The target was the sulfur carrier subunit of molybdopterin synthase from the rust fungi (Pucciniales), and the binder was a nanobody.

Target sequence: MASDSLVTILLFASARSSVPGEPTSIKLQLPNVTPQSLISVRMVREALEGHARVSGWNTFPDILRRSAFAVDDQMIPIDQEAHAKVELENVLAVIPPVSGG

Starting nanobody: QVQLQESGGGLVQAGGSLRLSCAASGYTSGIYANGWYRQAPGKEREFVAAIYWRGITNYADSVKGRFTISRDNAKNTVYLQMNSLKPEDTAVYYCAAFYGSSTDRDYWGQGTQVTVSS

The two are predicted to dock like this:
């Protein structure tokens, strides 16, 4: 039975193309979250890193390491991720660096 | 270091069931996740199912509702219960153990063949 701790993550550009099947979004299960937990963007990043390793995504981890997150249109600086609150109804996005640039 | 040994594979008719086991020995404290993967002839190895150290599970869409991953910590063994098997489930099945740090090695078993006949 699926957990209530699913977060929607949108994938764009190289983040999307680096995942098998090139999905536009994924539902990420947060394995360390309880109903009383405060969820931060840092926690989402860490969970996504683990999921990528477990799922065998060979290219995505390097793209993620260089990417920022957005929460409902708001870009989150990497040094503020530990304090940026996430609600389960939020939609996050992985925003990779500009390629070619 | 951990060593993984799969067992339980074999030949089964479509619609049948098999239970795979993955026995772990050696250093098992610190495993972040265990998983099952499969590789069919001519295809890349693909994710099947995973169980994290707190018991949260995840499944590939192609096996949801048919396969169940579980763990017996007393026996250091992870299981994959496969029900309603289809010919397309035919593959070599591998188990793996993942430690939490990106600098830790992942460990893999040698694989067990599952063949589903129509």
């Amino acid at each position: 039975m699926a957990s209530d701790s699913l977060v929607t993550i949108l994938l764009f550009a190289s983040a999307r193309s680096s995942v098998p099947g090139e999905p536009t979004s994924i539902k990420l299960q947060l394995p360390n979250v309880t109903p009383q937990s405060l969820i931060s963007v840092r926690m989402v990043r860490e969970a996504l890193e683990g999921h990528a390793r477990v799922s065998g995504w060979n290219t995505f981890p390097d793209i993620l390491r260089r990417s920022a997150f957005a929460v409902d249109d708001q870009m989150i600086p990497i040094d503020q991720e530990a304090h940026a609150k996430v609600e389960l109804e939020n939609v996050l996005a992985v925003i990779p660096p500009v390629s070619g640039g | 270091q951990v060593q993984l040994q799969e067992s339980g594979g074999g030949l089964v008719q479509a619609g049948g069931s098999l239970r795979l086991s993955c026995a772990a020995s050696g250093y098992t404290s610190g495993i972040y996740a265990n998983g099952w993967y499969r590789q069919a002839p001519g295809k890349e190895r693909e994710f099947v199912a995973a169980i994290y150290w707190r018991g949260i599970t995840n499944y590939a869409d192609s096996v949801k509702g048919r396969f169940t991953i579980s763990r017996d910590n007393a026996k250091n063994t992870v299981y994959l219960q496969m029900n309603s098997l289809k010919p397309e489930d035919t593959a070599v099945y591998y188990c793996a153990a993942f430690y939490g740090s990106s600098t830790d090695r992942d460990y893999w078993g040698q694989g067990t063949q599952v063949t589903v006949s129509s």

The site comprised the target's helical stretch from Glu46 to Ser55, the Lys27–Gln29 strand, nearby loops and the N-terminal segment. Numbering runs sequentially along each chain, without an antibody scheme. Every structure and effect described here was computed, and none was measured. The starting nanobody, which the model could not place reliably, was the first incumbent, the best design so far.

## Trial 1: A33K and W53H

A33K in CDR1 and W53H in CDR2 made binding less likely, by the model. Neither design had a dependable pose, so contacts could not explain the difference.

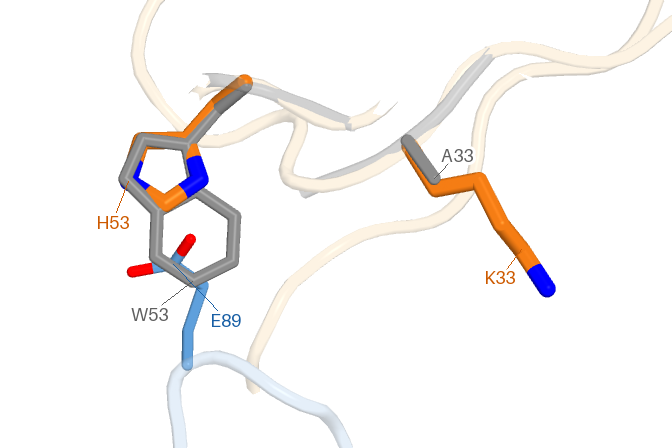
W53H and A33K near target Glu89, with the designs superposed, old side chains gray, new ones orange and target residues blue. Only one of the repeated predictions is pictured each time, with dashes for its possible hydrogen bonds; the discussion ignores those that don't recur across predictions.

## Trial 2: Y32F and F98M

Pairing Y32F in CDR1 with F98M in CDR3 was expected to reduce affinity. One removed a hydroxyl and the other an aromatic ring, but there was still no credible interface to interpret.

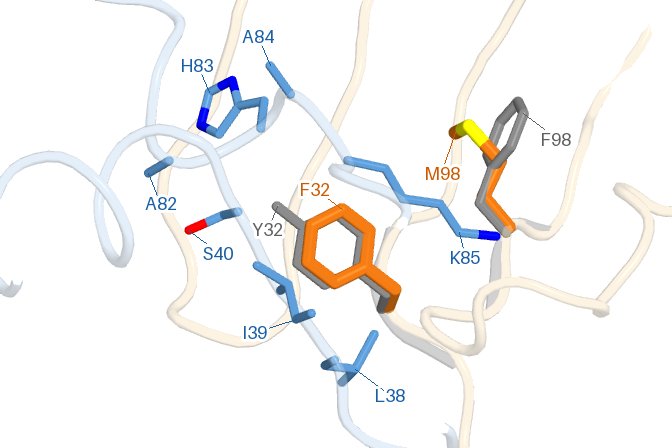
Y32F and F98M, superposed on the old binder, with target Leu38–Ser40 and Ala82–Lys85.

## Trial 3: S29F and N58D

With S29F in CDR1 and N58D in CDR2, predicted affinity fell. The added ring and negative charge left the placement unresolved, and the starting design remained the incumbent.

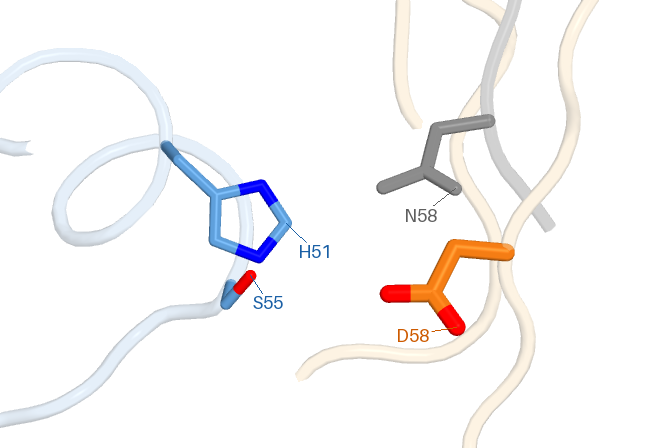
N58D with target His51 and Ser55.

## Trial 4: Y52F and R54M

The CDR2 mutations Y52F and R54M made the nanobody more likely to bind, by the model, and both were carried forward. A defined pose appeared, with binder Phe52 against target His51 and Val54. Binder Met54 lay against target Leu6 and Gln29 and made a backbone hydrogen bond to the latter. Shedding a hydroxyl and a charge probably made these side chains easier to bury, though their contributions could not be separated.

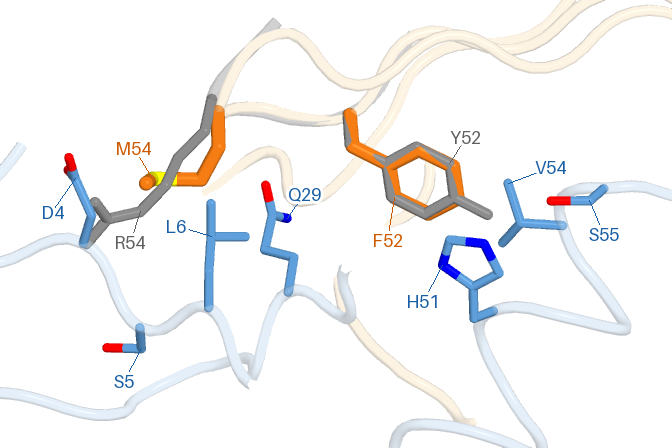
R54M and Y52F, superposed on the old binder, with target Leu6, Gln29, His51 and Val54.

## Trial 5: A50L and F52Y

A50L with the reversion F52Y, both in CDR2, was expected to reduce affinity greatly. Binder Ala50 had grazed target Val54, and Phe52 had rested on target His51 and Val54; now the pose dissolved. A bulkier leucine, a buried hydroxyl or both may have been too much for this patch.

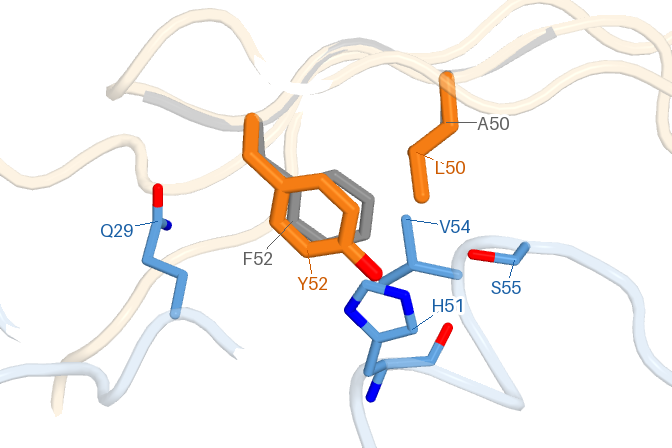
F52Y and A50L in the superposed designs, with target His51, Val54 and Ser55.

## Trial 6: W53V

W53V in CDR2 was expected to enhance affinity and joined the incumbent. Old and new residues made the same backbone hydrogen bond to target Gln29, so contacts did not explain the gain. A compact, β-branched valine may better support the backbone shape that this bond needs.

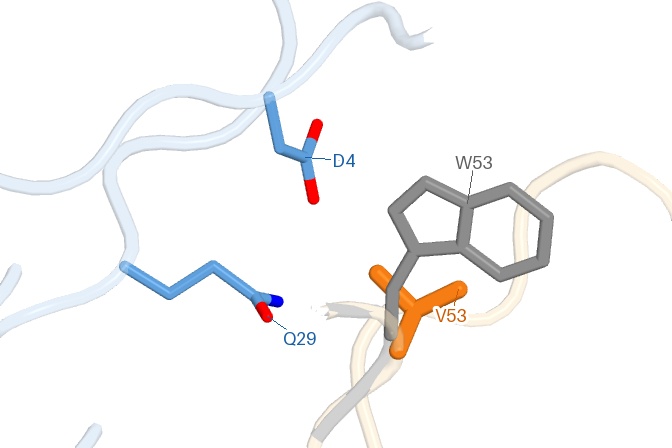
W53V with target Asp4 and Gln29.

## Trial 7: V53E and S101T

The model rated V53E, combined with S101T in CDR3, less likely to bind. Both positions kept their backbone hydrogen bonds, 53 to target Gln29 and 101 to target Arg53. The threonine added contact with target Ala47 and Gly50, but binder Phe52 lost touch with target Gln29. A glutamate near target Asp4 may also have been unfavorable.

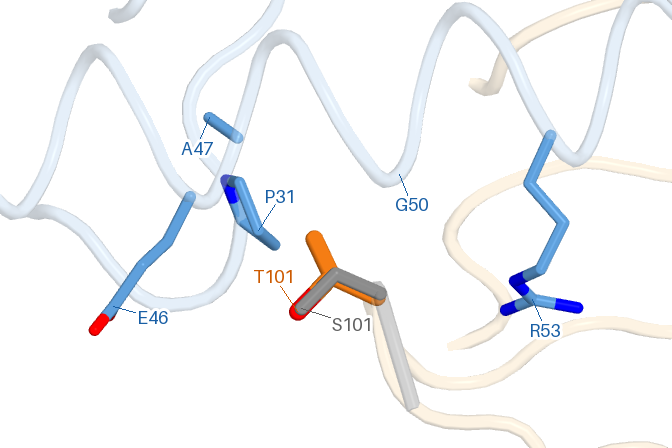
S101T with target Glu46, Ala47, Gly50 and Arg53.

## Trial 8: A33G and D106S

Predicted affinity dropped sharply with A33G in CDR1 and D106S in CDR3. Binder Ala33 had only brushed target Val54, whereas Asp106 had formed a salt bridge with target Arg53. The variant had no reliable pose. Losing the charge pair was the obvious suspect, although glycine could also have loosened CDR1.

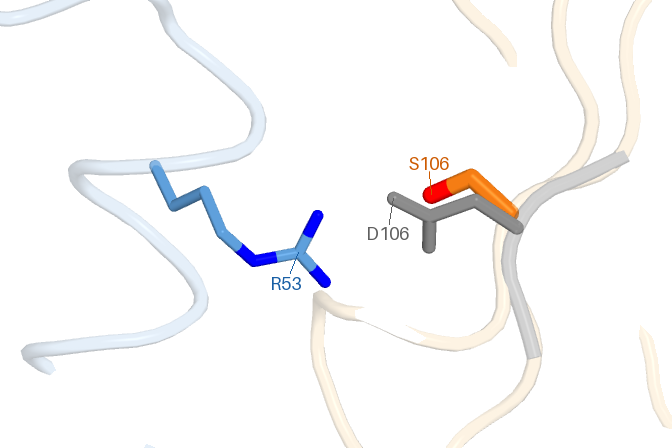
D106S in the superposed designs, with target Arg53.

## Trial 9: V53Y

V53Y was expected to reduce affinity. The backbone hydrogen bond to target Gln29 persisted, and the ring gained nothing. Valine had now outperformed both tryptophan and tyrosine, suggesting that this binder position preferred a compact side chain.

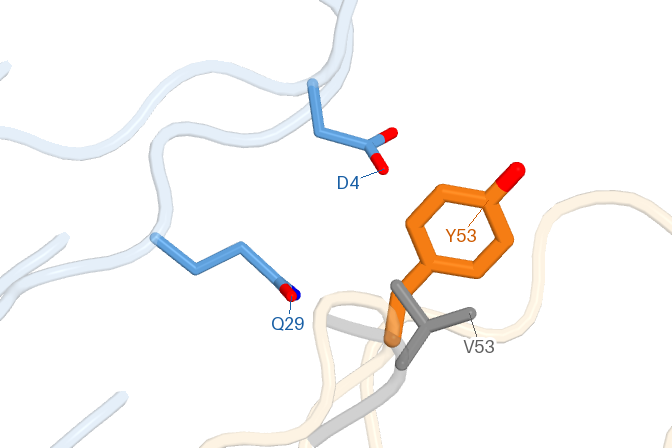
V53Y with target Asp4 and Gln29.

## Trial 10: F98E

F98E alone left the nanobody far less likely to bind, by the model. Binder Phe98 had leaned on target Val54, and with glutamate the pose was lost. A carboxylate was presumably a poor partner for that nonpolar side chain, even with target Arg53 nearby.

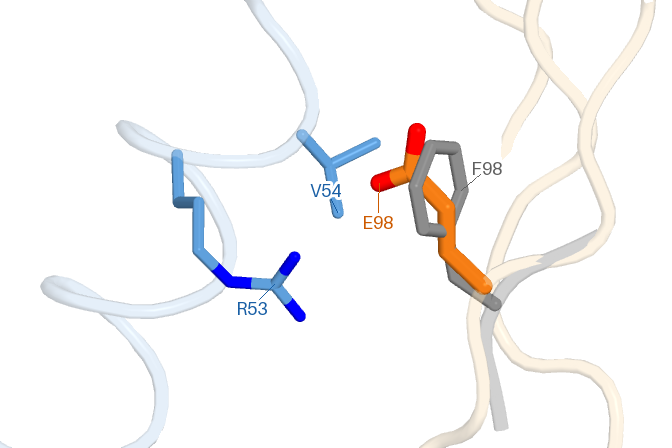
F98E in the superposed designs, with target Arg53 and Val54.

## Trial 11: Y32F and G100P

Y32F together with G100P in CDR3 lowered predicted affinity. Binder Tyr32 had contacted target Gln29 and Pro31 and hydrogen-bonded to Gln29 through both its backbone and its hydroxyl. Phenylalanine kept only the backbone bond and, along with binder Ala33, settled against target Val54. Binder Pro100 touched target Pro31 but lost the glycine's backbone bond to target Arg53, as did binder Ser102. The new nonpolar contacts apparently did not repay the lost hydrogen bonds.

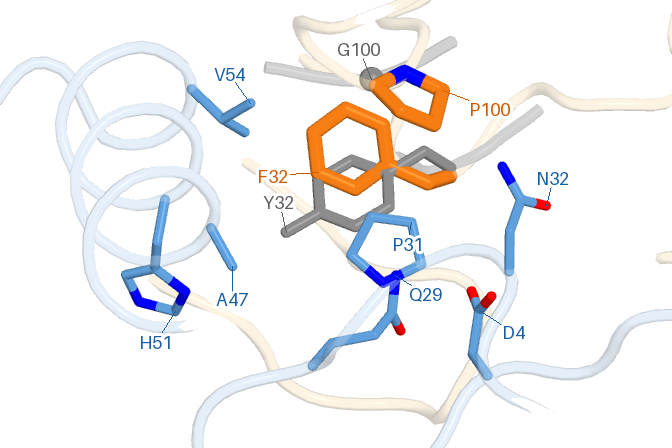
Y32F and G100P with target Gln29, Pro31, His51 and Val54.

## Trial 12: Y32L

By itself, Y32L was expected to reduce affinity substantially. Leucine retained the backbone bond to target Gln29 and the contact with target Pro31, but neither lay against Gln29 nor offered it a side-chain hydrogen bond. Binder Ser102 again lost its bond to target Arg53. Hydrophobicity alone seemed insufficient at position 32.

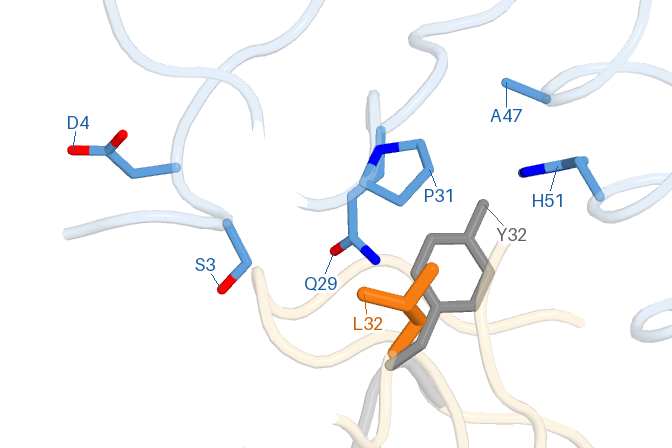
Y32L with target Gln29, Pro31, Ala47 and His51.

## Trial 13: Y32Q and G100Q

Y32Q and G100Q made binding much less likely, by the model. With the pose went binder Tyr32's hold on target Gln29 and Pro31, and Gly100's bond to target Arg53. Glutamine can donate a hydrogen bond but lacks a ring's broad face, and it may also have crowded the CDR3 turn.

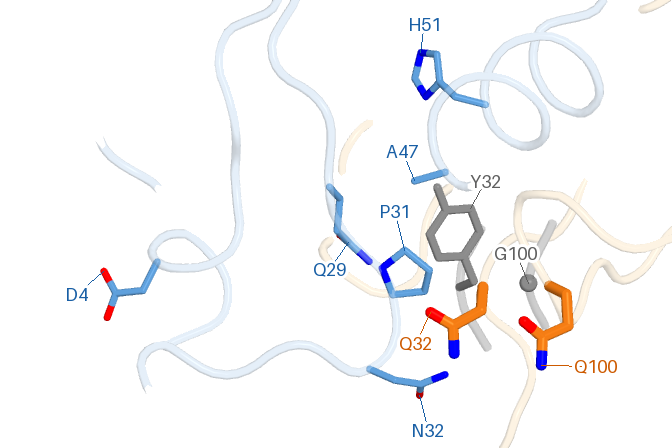
Y32Q and G100Q with target Gln29, Pro31, Asn32 and His51.

## Trial 14: F52H and M54N

A large loss of predicted affinity followed F52H and M54N. Binder Phe52 had covered target Gln29, His51 and Val54, while Met54 had reached target Asp4, Ser5, Leu6 and Gln29. The more polar replacements gave no settled pose, consistent with a need for nonpolar side chains at one or both positions.

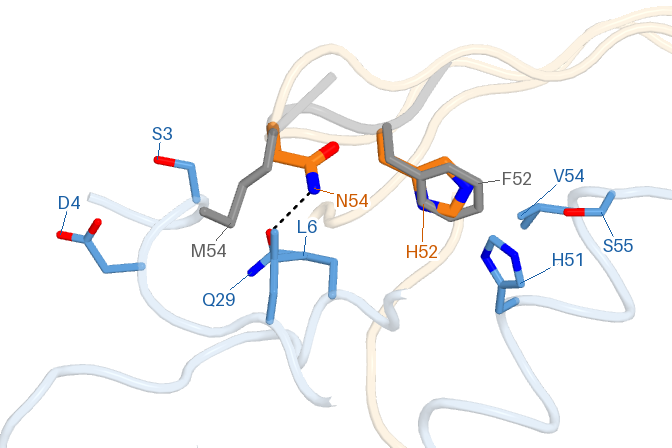
M54N and F52H with target Leu6, Gln29, His51 and Val54.

## Trial 15: A50S

A50S was expected to weaken binding markedly. Serine kept the alanine's contact with target Val54 and even added a hydrogen bond to its backbone. However, binder Asn58 lost its bond to target His51, and binder Ser102 its bond to target Arg53. The hydroxyl seemed to gain one interaction by disturbing the wider fit.

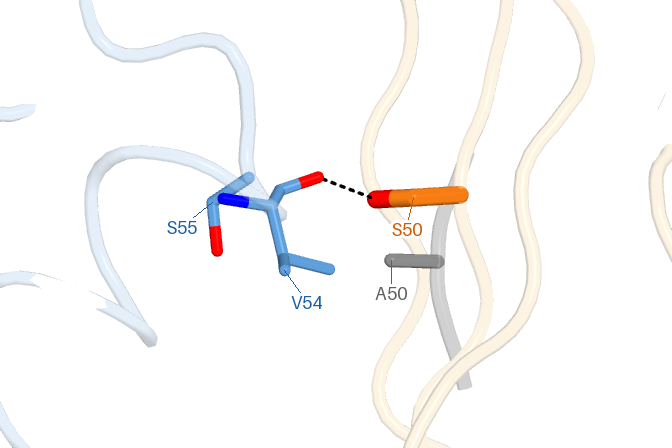
A50S with target Val54 and Ser55.

## Trial 16: A33P and T103I

By the model, A33P with T103I in CDR3 was far less likely to bind. Binder Ala33 had skimmed target Val54 and Thr103 had lain against target Arg53, but the variant could not be placed. Proline may have distorted the end of CDR1, or isoleucine may have suited the charged neighbor poorly.

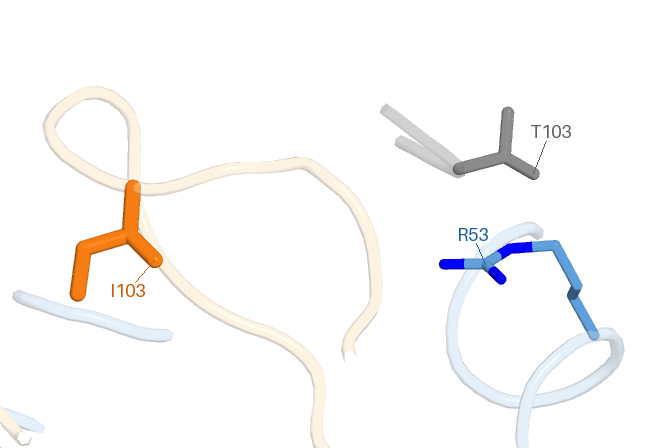
T103I in the superposed designs, with target Arg53.

## Trial 17: N58S and F98P

N58S and F98P cut predicted affinity steeply. Binder Asn58 had hydrogen-bonded to target His51 and Ser55, and Phe98 had contacted target Val54. No trustworthy pose remained. Serine was possibly too short to bridge both partners, while proline removed the aromatic ring and constrained the base of CDR3.

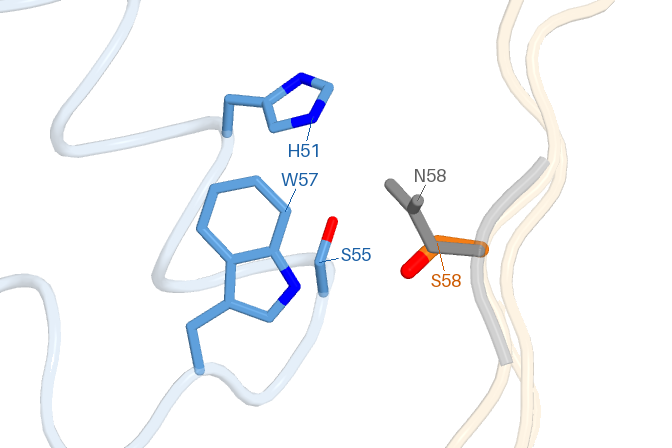
N58S in the superposed designs, with target His51, Ser55 and Trp57.

## Trial 18: Y32W and T103E

Y32W with T103E was expected to enhance affinity, and both were kept. Tryptophan gave up the tyrosine's main-chain bond to target Gln29, but its side chain still hydrogen-bonded to that residue's backbone. The larger ring extended its contacts beyond target Gln29 and Pro31 to Gly50 and His51. Binder Glu103 lay against target Arg53 as the threonine had, without a salt bridge. Elsewhere, binder Ser101 gained a bond to the backbone of target Glu46, and binder Phe52 drew away from target Gln29. The broader ring plausibly helped, though neither mutation was tried alone.

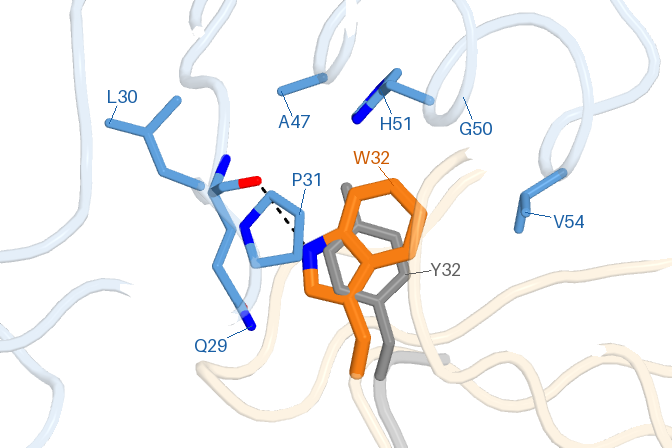
Y32W with target Gln29, Pro31, Gly50 and His51.

## What the target wants

The best design overall carried Y32W, Y52F, W53V, R54M and T103E. By the model it was far more likely to bind than the start, although confidence in its interface was only moderate.

Final nanobody: QVQLQESGGGLVQAGGSLRLSCAASGYTSGIWANGWYRQAPGKEREFVAAIFVMGITNYADSVKGRFTISRDNAKNTVYLQMNSLKPEDTAVYYCAAFYGSSEDRDYWGQGTQVTVSS

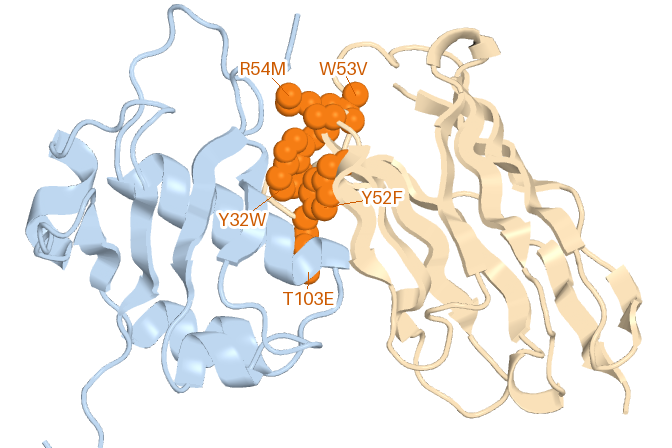
The final complex, with the target pale blue, the binder pale orange and side chains that differ from the start as orange spheres.

The predictions favored a nonpolar surround for target Val54, built from binder Phe47, Phe52 and Phe98, with a small alanine at 50. Framework Tyr37 bonded to that valine's backbone, and binder Asn58 supplied hydrogen bonds to target His51 and Ser55.

Along the target strand, they favored a large ring with a hydrogen-bond donor at binder position 32, a compact valine at 53 and a flexible, nonpolar methionine at 54. All three hydrogen-bonded to target Gln29, the last two through their backbones. At target Arg53, they favored backbone bonds from binder Gly100, Ser101 and Ser102, together with the salt bridge from Asp106.

On this evidence, avoid a hydroxyl at binder position 50, a carboxylate at 98, leucine at 32 and large aromatics at 53. Polar replacements at 52 and 54, prolines at 33, 98 or 100, and loss of Asp106 were also disfavored, though only in paired mutations.